# Side-chain replacements in a nanobody against a bacterial DUF4286 protein

The starting design is a nanobody that sits against a bacterial DUF4286 domain-containing protein, covering the beginning of one helix and the loops beside it.

Target sequence: MIGGVVLYVVSCAFTDPAVAEAWVAWLRDGHLAEVCAAGARDAQVFRIDGDALRYDVHYRFGSRAAFERYLAEAAPRLRAEGLRRFPTALGLTYTRWVGEPVARVP

Starting nanobody sequence: QVQLVESGGGLVQAGGSLRLSCAASGSVSRIVSMGWYRQAPGKERELVAAIVPILDFIYYADSVKGRFTISRDNAKNTVYLQMNSLKPEDTAVYYCAAKLANAKPPYWGQGTQVTVSS

Folding the sequences together gives this model.
Amino acid sequence: MIGGVVLYVVSCAFTDPAVAEAWVAWLRDGHLAEVCAAGARDAQVFRIDGDALRYDVHYRFGSRAAFERYLAEAAPRLRAEGLRRFPTALGLTYTRWVGEPVARVP
Amino acid sequence: QVQLVESGGGLVQAGGSLRLSCAASGSVSRIVSMGWYRQAPGKERELVAAIVPILDFIYYADSVKGRFTISRDNAKNTVYLQMNSLKPEDTAVYYCAAKLANAKPPYWGQGTQVTVSS
Repeated sequence: MIGGVVLYVVSCAFTDPAVAEAWVAWLRDGHLAEVCAAGARDAQVFRIDGDALRYDVHYRFGSRAAFERYLAEAAPRLRAEGLRRFPTALGLTYTRWVGEPVARVP
Repeated sequence: QVQLVESGGGLVQAGGSLRLSCAASGSVSRIVSMGWYRQAPGKERELVAAIVPILDFIYYADSVKGRFTISRDNAKNTVYLQMNSLKPEDTAVYYCAAKLANAKPPYWGQGTQVTVSS
């Protein structure tokens, strides 16, 4: 029984380490909790190995319905707040994707 | 075009203090962050401290937290690095850097030598 859970990934690449540190602090100090209050079960931030300064944020939603509600009701405000605090002129590049589990080994 | 002029380096005994200055001129309105990097012989250049004014954020490397303070004089377009409780491992060439909007390569100063004797 694998279905139901939705993985939402927000990936951000940076050209300035100070901006990246500020962004991670902003996530840790409030933004992750806001997304969880809006329906995510949990959130985890990963520093991606390699020369590029890139972070992935993994949000898990308990169902497709919960994720769609987040997208409709909370995401526009939360994304707008993020872009206001961290204008892309500071060297941020976002990509996003969504997935569902298809296999698991405990 | 941005020009960066550093000053304030030198030789100091361990436990001592130095204050570095970096004055920016030219197209200074486009600067989105300023900071200090350092490079010891045989090592990669590393970020020491930076100010990102639009974020109201100051960054320090873990190795200098509590000992170094970065500050900015907005009227003079100058950033300062107050370095207290200096250690021999702080010995390096210190470079001022300014980053402009849209992820262009940073502008660098010529560097100023800091040498901490034991």

All structures and binding outcomes described here are predicted by computation, and none is measured. Numbering is sequential along each chain and follows no antibody scheme.

In the binder's CDR2, Val52 rests on target Val19, Ile54 on target Leu90, and Leu55 on target Val19, Phe86 and Leu90. Binder Phe57 lies against Glu21 and Ala22 of the target helix, and binder Tyr59 against its Ala18 and Glu21. In CDR1, Val32 meets target Leu90 and Ser33 hydrogen bonds to target Asp16, while framework Leu47 covers target Pro17. In CDR3, Lys99 contacts target Asp16 and hydrogen bonds to the backbone of target Thr15, Asn102 forms a backbone-to-backbone hydrogen bond with target Ala89, and Ala103 touches target Thr15.

## CDR2 and the target helix

With L55V/Y59A, predicted binding is reduced. The variant has no reliable pose, so any explanation rests on the original contacts. Valine probably reaches less far toward target Val19, Phe86 and Leu90, and alanine removes the ring covering target Ala18 and Glu21.

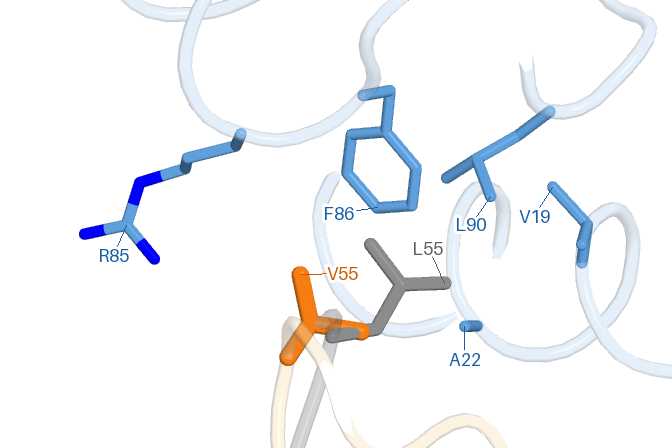
L55V is overlaid on the parent pose near target Val19, Phe86 and Leu90, with the old side chain gray, the new one orange and target residues blue. Only one of the repeated predictions is pictured each time, with dashes for its possible hydrogen bonds; the text follows the consensus of the predictions, so the two can differ.

The F57L/Y59D/A103D variant also reduces predicted binding, and its placement is uncertain. Both aromatic rings along the target helix are removed, and binder Asp59 would bring a negative charge near target Glu21. The other aspartate replaces a small nonpolar contact with target Thr15. These effects cannot be separated.

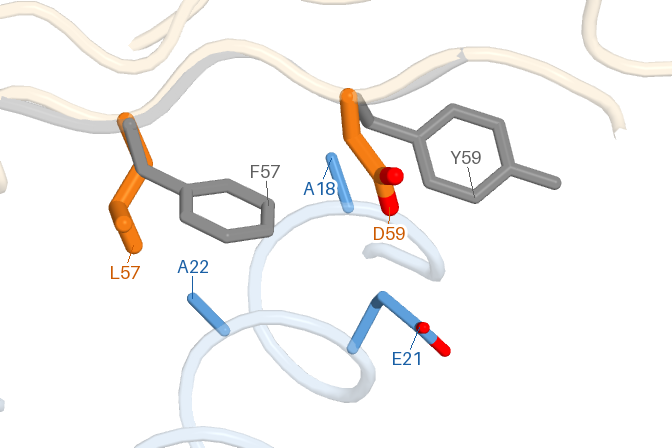
F57L and Y59D are superimposed on the parent pose beside target Ala18, Glu21 and Ala22.

For L55Y/Y59N, predicted binding is reduced relative to the starting design. No dependable complex emerges. Tyrosine may be too bulky for the place leucine occupies among target Val19, Phe86 and Leu90, while asparagine offers target Ala18 and Glu21 a smaller, more polar surface.

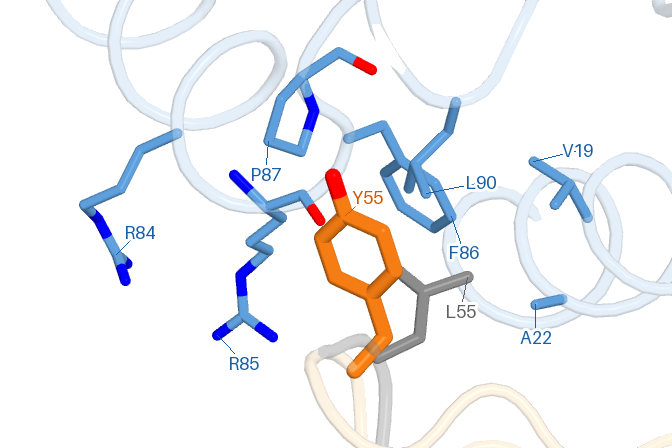
L55Y is laid onto the parent pose near target Val19, Arg85, Phe86 and Leu90.

Combining I54V/L55G/Y59L reduces predicted binding, leaving the binding mode unresolved. Binder Ile54 and Leu55 both contact target Leu90, so shortening one side chain and deleting the other plausibly uncovers that hydrophobic patch. Binder Leu59 is nonpolar but lacks the flat ring that lay along the helix.

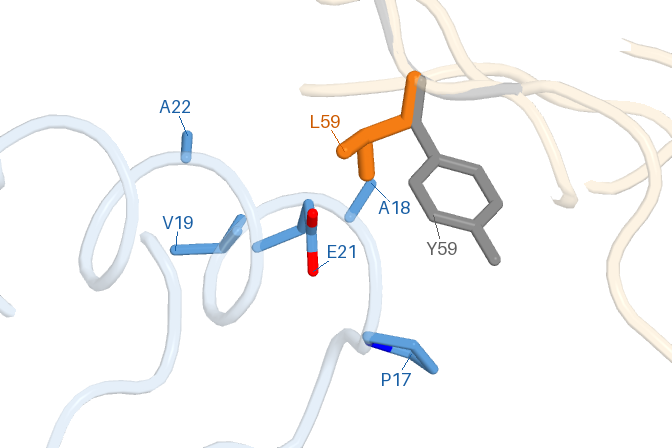
Y59L appears on the parent pose with target Pro17, Ala18 and Glu21.

With F57D alone, predicted binding is reduced. Although the variant cannot be placed reliably, it isolates the effect of this binder position. The likely cause is the exchange of a ring lying on target Glu21 and Ala22 for a short carboxylate that the glutamate would repel.

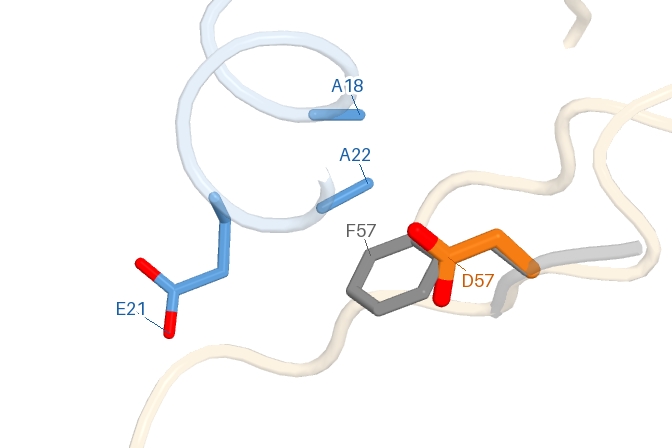
F57D is overlaid on the parent pose next to target Ala18, Glu21 and Ala22.

The pair L55R/F57V gives reduced predicted binding and no settled pose. Arginine would put a positive charge against hydrophobic target Val19, Phe86 and Leu90, and valine would cover less of target Glu21 and Ala22 than phenylalanine does. Either could account for the loss.

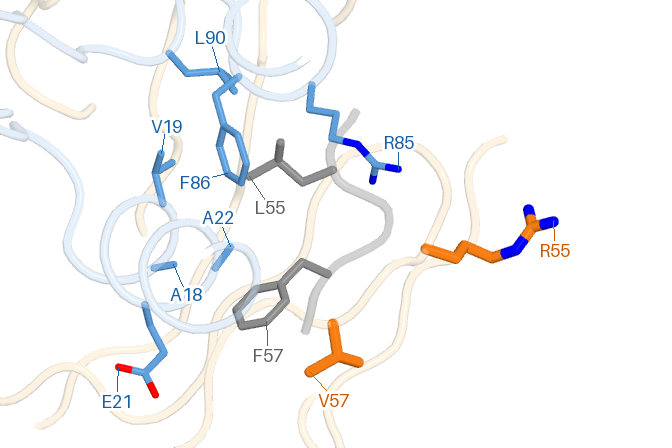
L55R and F57V are set on the parent pose among target Val19, Glu21, Ala22, Phe86 and Leu90.

After the replacement V52E, predicted binding is reduced. Binder Val52 makes a nonpolar contact with target Val19, and partly burying a glutamate there would probably cost favorable interactions with water. The model is too uncertain to show where the glutamate goes.

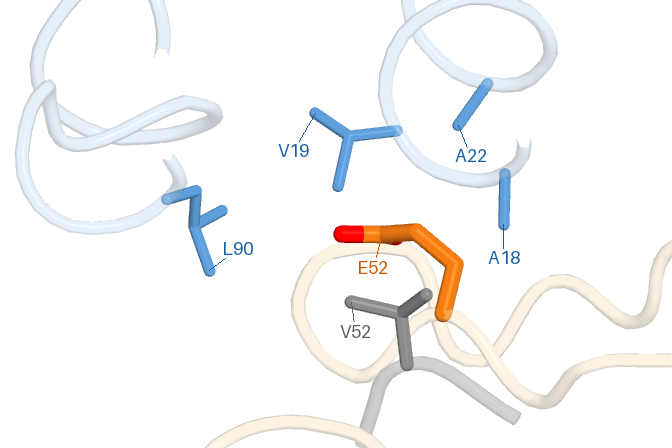
V52E is superimposed on the parent pose near target Ala18, Val19 and Leu90.

L55P/A103T reduces predicted binding, with no trustworthy arrangement of the chains. Proline restricts the CDR2 backbone and lacks leucine's reach toward target Phe86 and Leu90. Threonine adds a branch beside target Thr15, which may also contribute.

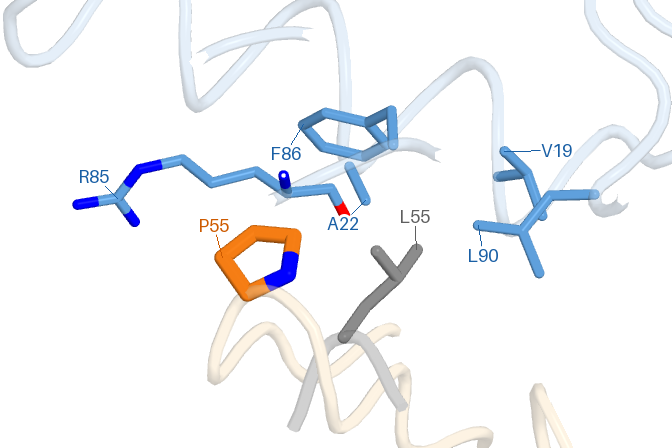
L55P is shown with target Val19, Phe86 and Leu90.

In the A50G/L55I variant, predicted binding is again reduced and the pose is undetermined. Binder Ala50 only grazes target Ala18, but glycine could loosen the start of CDR2. Isoleucine branches closer to the backbone than leucine and may fit target Val19, Phe86 and Leu90 less well. The starting design remains the parent sequence.

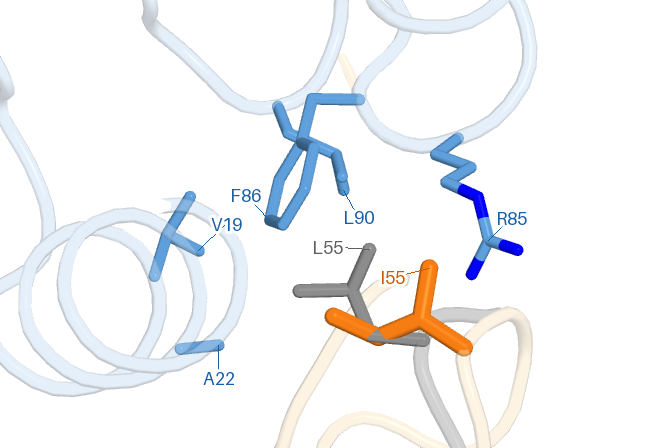
L55I is laid onto the parent pose beside target Val19, Phe86 and Leu90.

## CDR3, the neighboring loops and target Ala89

With A101L, predicted binding is greatly improved. Binder Ala101 hardly reaches target Ala89, whereas leucine packs against it, suggesting that the longer side chain covers available nonpolar surface. CDR2 contacts shift too: Val52 moves from target Val19 to Ala18, Phe57 gains target Ala25, Ile54 loses target Leu90, and Leu55 loses target Val19. This variant becomes the parent sequence.

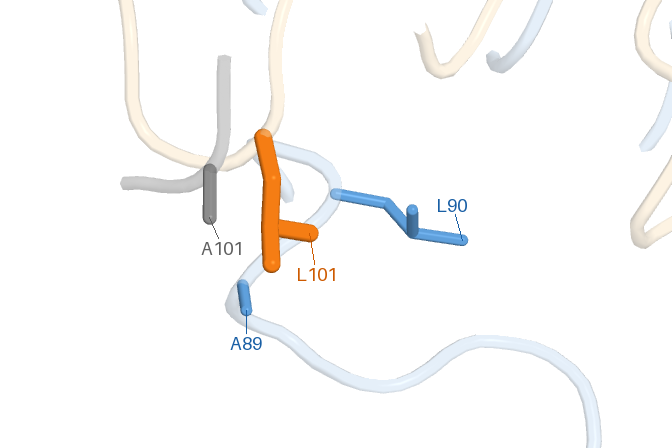
A101L is shown beside target Ala89 and Leu90.

At the same position, L101D greatly reduces predicted binding, and no reliable pose remains. Aspartate is roughly leucine's shape but is charged, so the benefit of reaching target Ala89 appears to depend on hydrophobic character as well as size.

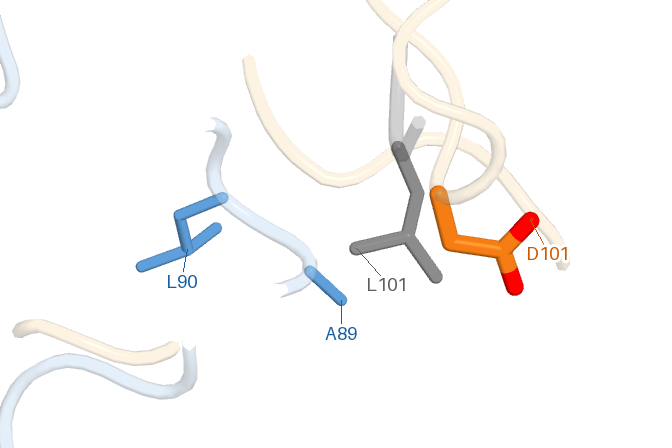
L101D is drawn with target Ala89 and Leu90.

For S33F/F57W, predicted binding is sharply reduced and the complex is poorly defined. Phenylalanine cannot supply the hydrogen bond that binder Ser33 makes to target Asp16, and it may crowd that site. Tryptophan keeps an aromatic surface for target Glu21, Ala22 and Ala25, but whether its larger ring is tolerated cannot be judged from this pair.

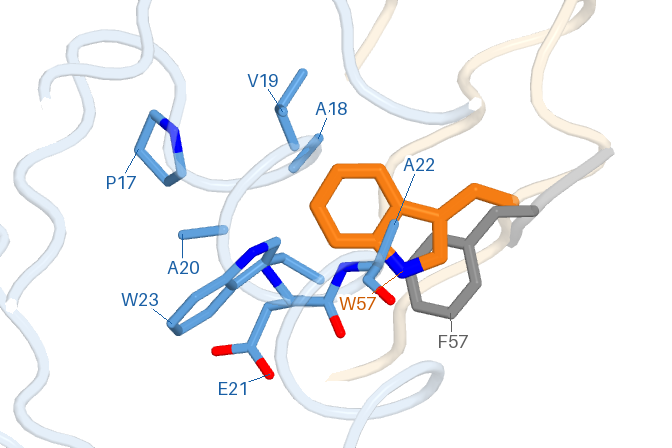
F57W is overlaid on the parent pose along target Ala18, Glu21 and Ala22.

S33G/N102L produces a large reduction in predicted binding, without a dependable pose. Glycine removes the hydroxyl that bonds to target Asp16. Binder Asn102 bonds to target Ala89 through its backbone, which leucine could in principle still do. Loss of the serine is therefore a plausible cause, though neither replacement is tested alone.

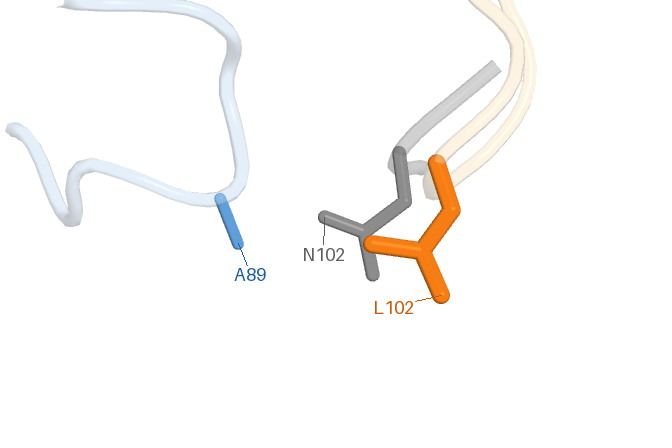
N102L is placed on the parent pose next to target Ala89.

## The surface spanning target Asp16 and Leu90

With L101I/P106L, predicted binding is improved. Isoleucine maintains the packing on target Ala89, and binder Leu106 lies against target Asp16, where proline had no consistent contact with the target. Framework Tyr37 also gains target Pro17, while binder Lys99 loses its hydrogen bond to the target Thr15 backbone. The added packing may outweigh that loss, but the credit belongs to the pair. Both replacements enter the parent sequence.

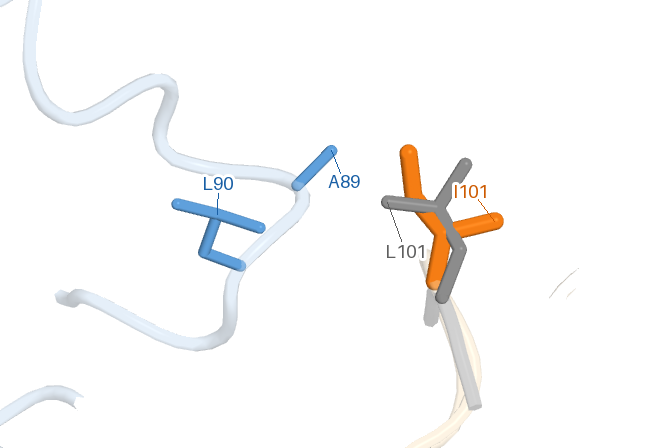
L101I is shown with target Ala89 and Leu90.

Against this parent sequence, V32R/V52I greatly reduces predicted binding and leaves the placement uncertain. Arginine introduces a long, charged side chain where binder Val32 meets target Leu90. Isoleucine is a milder change, although its extra carbon could crowd target Ala18.

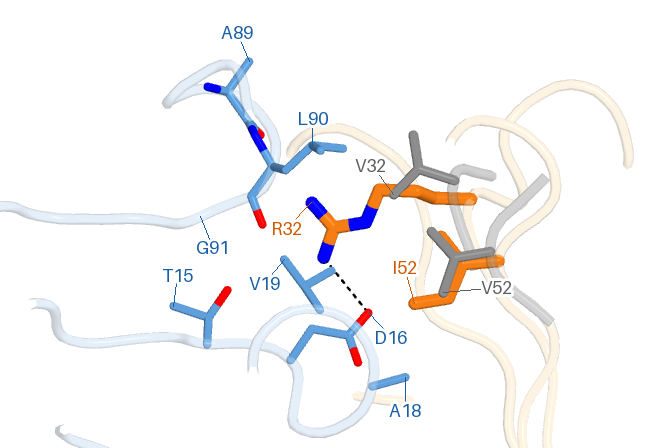
V32R and V52I appear among target Asp16, Ala18, Val19 and Leu90.

In F57E/N102Y/K104Y, predicted binding is strongly reduced, and no credible pose is found. Glutamate replaces the ring on target Glu21, Ala22 and Ala25, probably with the same repulsion suspected for F57D. The tyrosines may add unwelcome bulk where binder Asn102 bonds to and rests on target Ala89, and where binder Lys104 just brushes target Thr15.

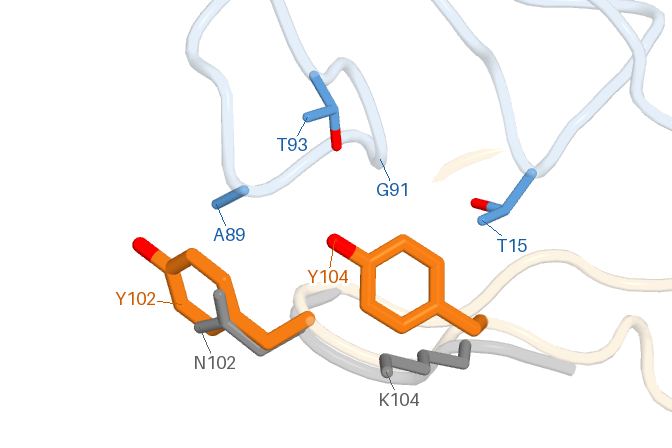
N102Y and K104Y are superimposed on the parent pose near target Thr15, Ala89 and Gly91.

With K99H/N102G/P105S, predicted binding is improved. In the parent sequence, Lys99 hydrogen bonds to target Thr15 and contacts target Asp16. Histidine instead hydrogen bonds to Asp16 and packs against both it and target Leu90, so its compact polar ring may help bridge the two target segments. Binder Gly102 gives up asparagine's packing on target Ala89 but keeps the backbone hydrogen bond. Binder Ser105 lightly touches target Thr15, where proline made no lasting contact. No variant separates these replacements, and all three are carried forward.

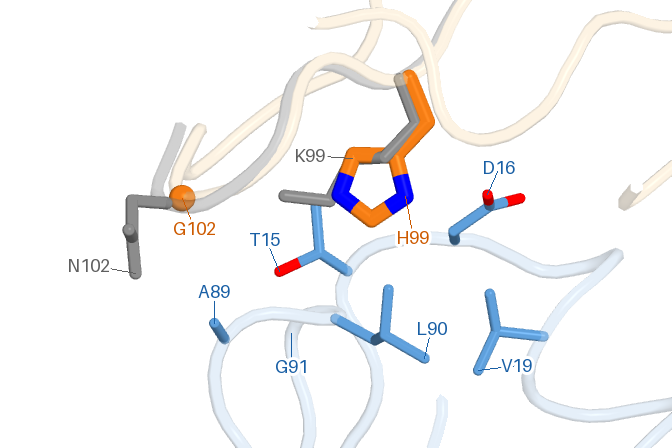
K99H and N102G are drawn with target Thr15, Asp16, Ala89 and Leu90.

## The whole interface

The best design overall carries K99H/A101I/N102G/P105S/P106L, all in CDR3, and its predicted binding is greatly improved over the starting design. Its interface is modelled with confidence, with binder Ile54 again touching target Leu90 and binder Ile101 reaching both target Ala89 and Leu90.

Final nanobody sequence: QVQLVESGGGLVQAGGSLRLSCAASGSVSRIVSMGWYRQAPGKERELVAAIVPILDFIYYADSVKGRFTISRDNAKNTVYLQMNSLKPEDTAVYYCAAHLIGAKSLYWGQGTQVTVSS

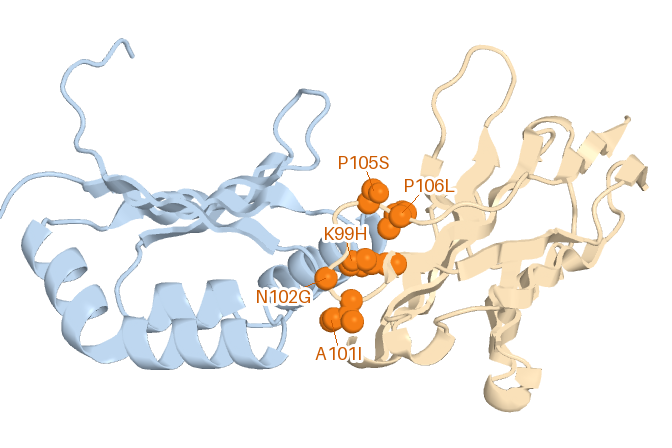
The final complex is shown with the target pale blue, the binder pale orange and the side chains that differ from the start as orange spheres.

The predictions favor a binder that covers target Phe86, Ala89 and Leu90 with aliphatic side chains: Val32, Ile54, Leu55, and leucine or isoleucine at position 101. The evidence is most direct at binder position 101, where leucine far outperforms both alanine and aspartate. Along the target helix, they favor keeping binder Phe57 and Tyr59 as aromatic surfaces near Glu21, binder Val52 on Ala18, and framework Tyr37 and Leu47 on Pro17.

Around target Asp16, the favored arrangement has binder Ser33 and His99 as hydrogen-bond partners, with Leu106 packed alongside. At binder position 102, glycine suffices for the backbone bond to target Ala89. These preferences, like those for binder Val32, Ile54, Leu55 and Tyr59, come from combined replacements and are less certain individually, and the framework contacts are never varied.

The predictions argue most clearly against acidic residues at binder positions 52, 57 and 101. More tentatively, they disfavor arginine against the patch around target Leu90, loss of the binder's Ser33 hydroxyl, and changes to the size or shape of its Leu55 and Tyr59.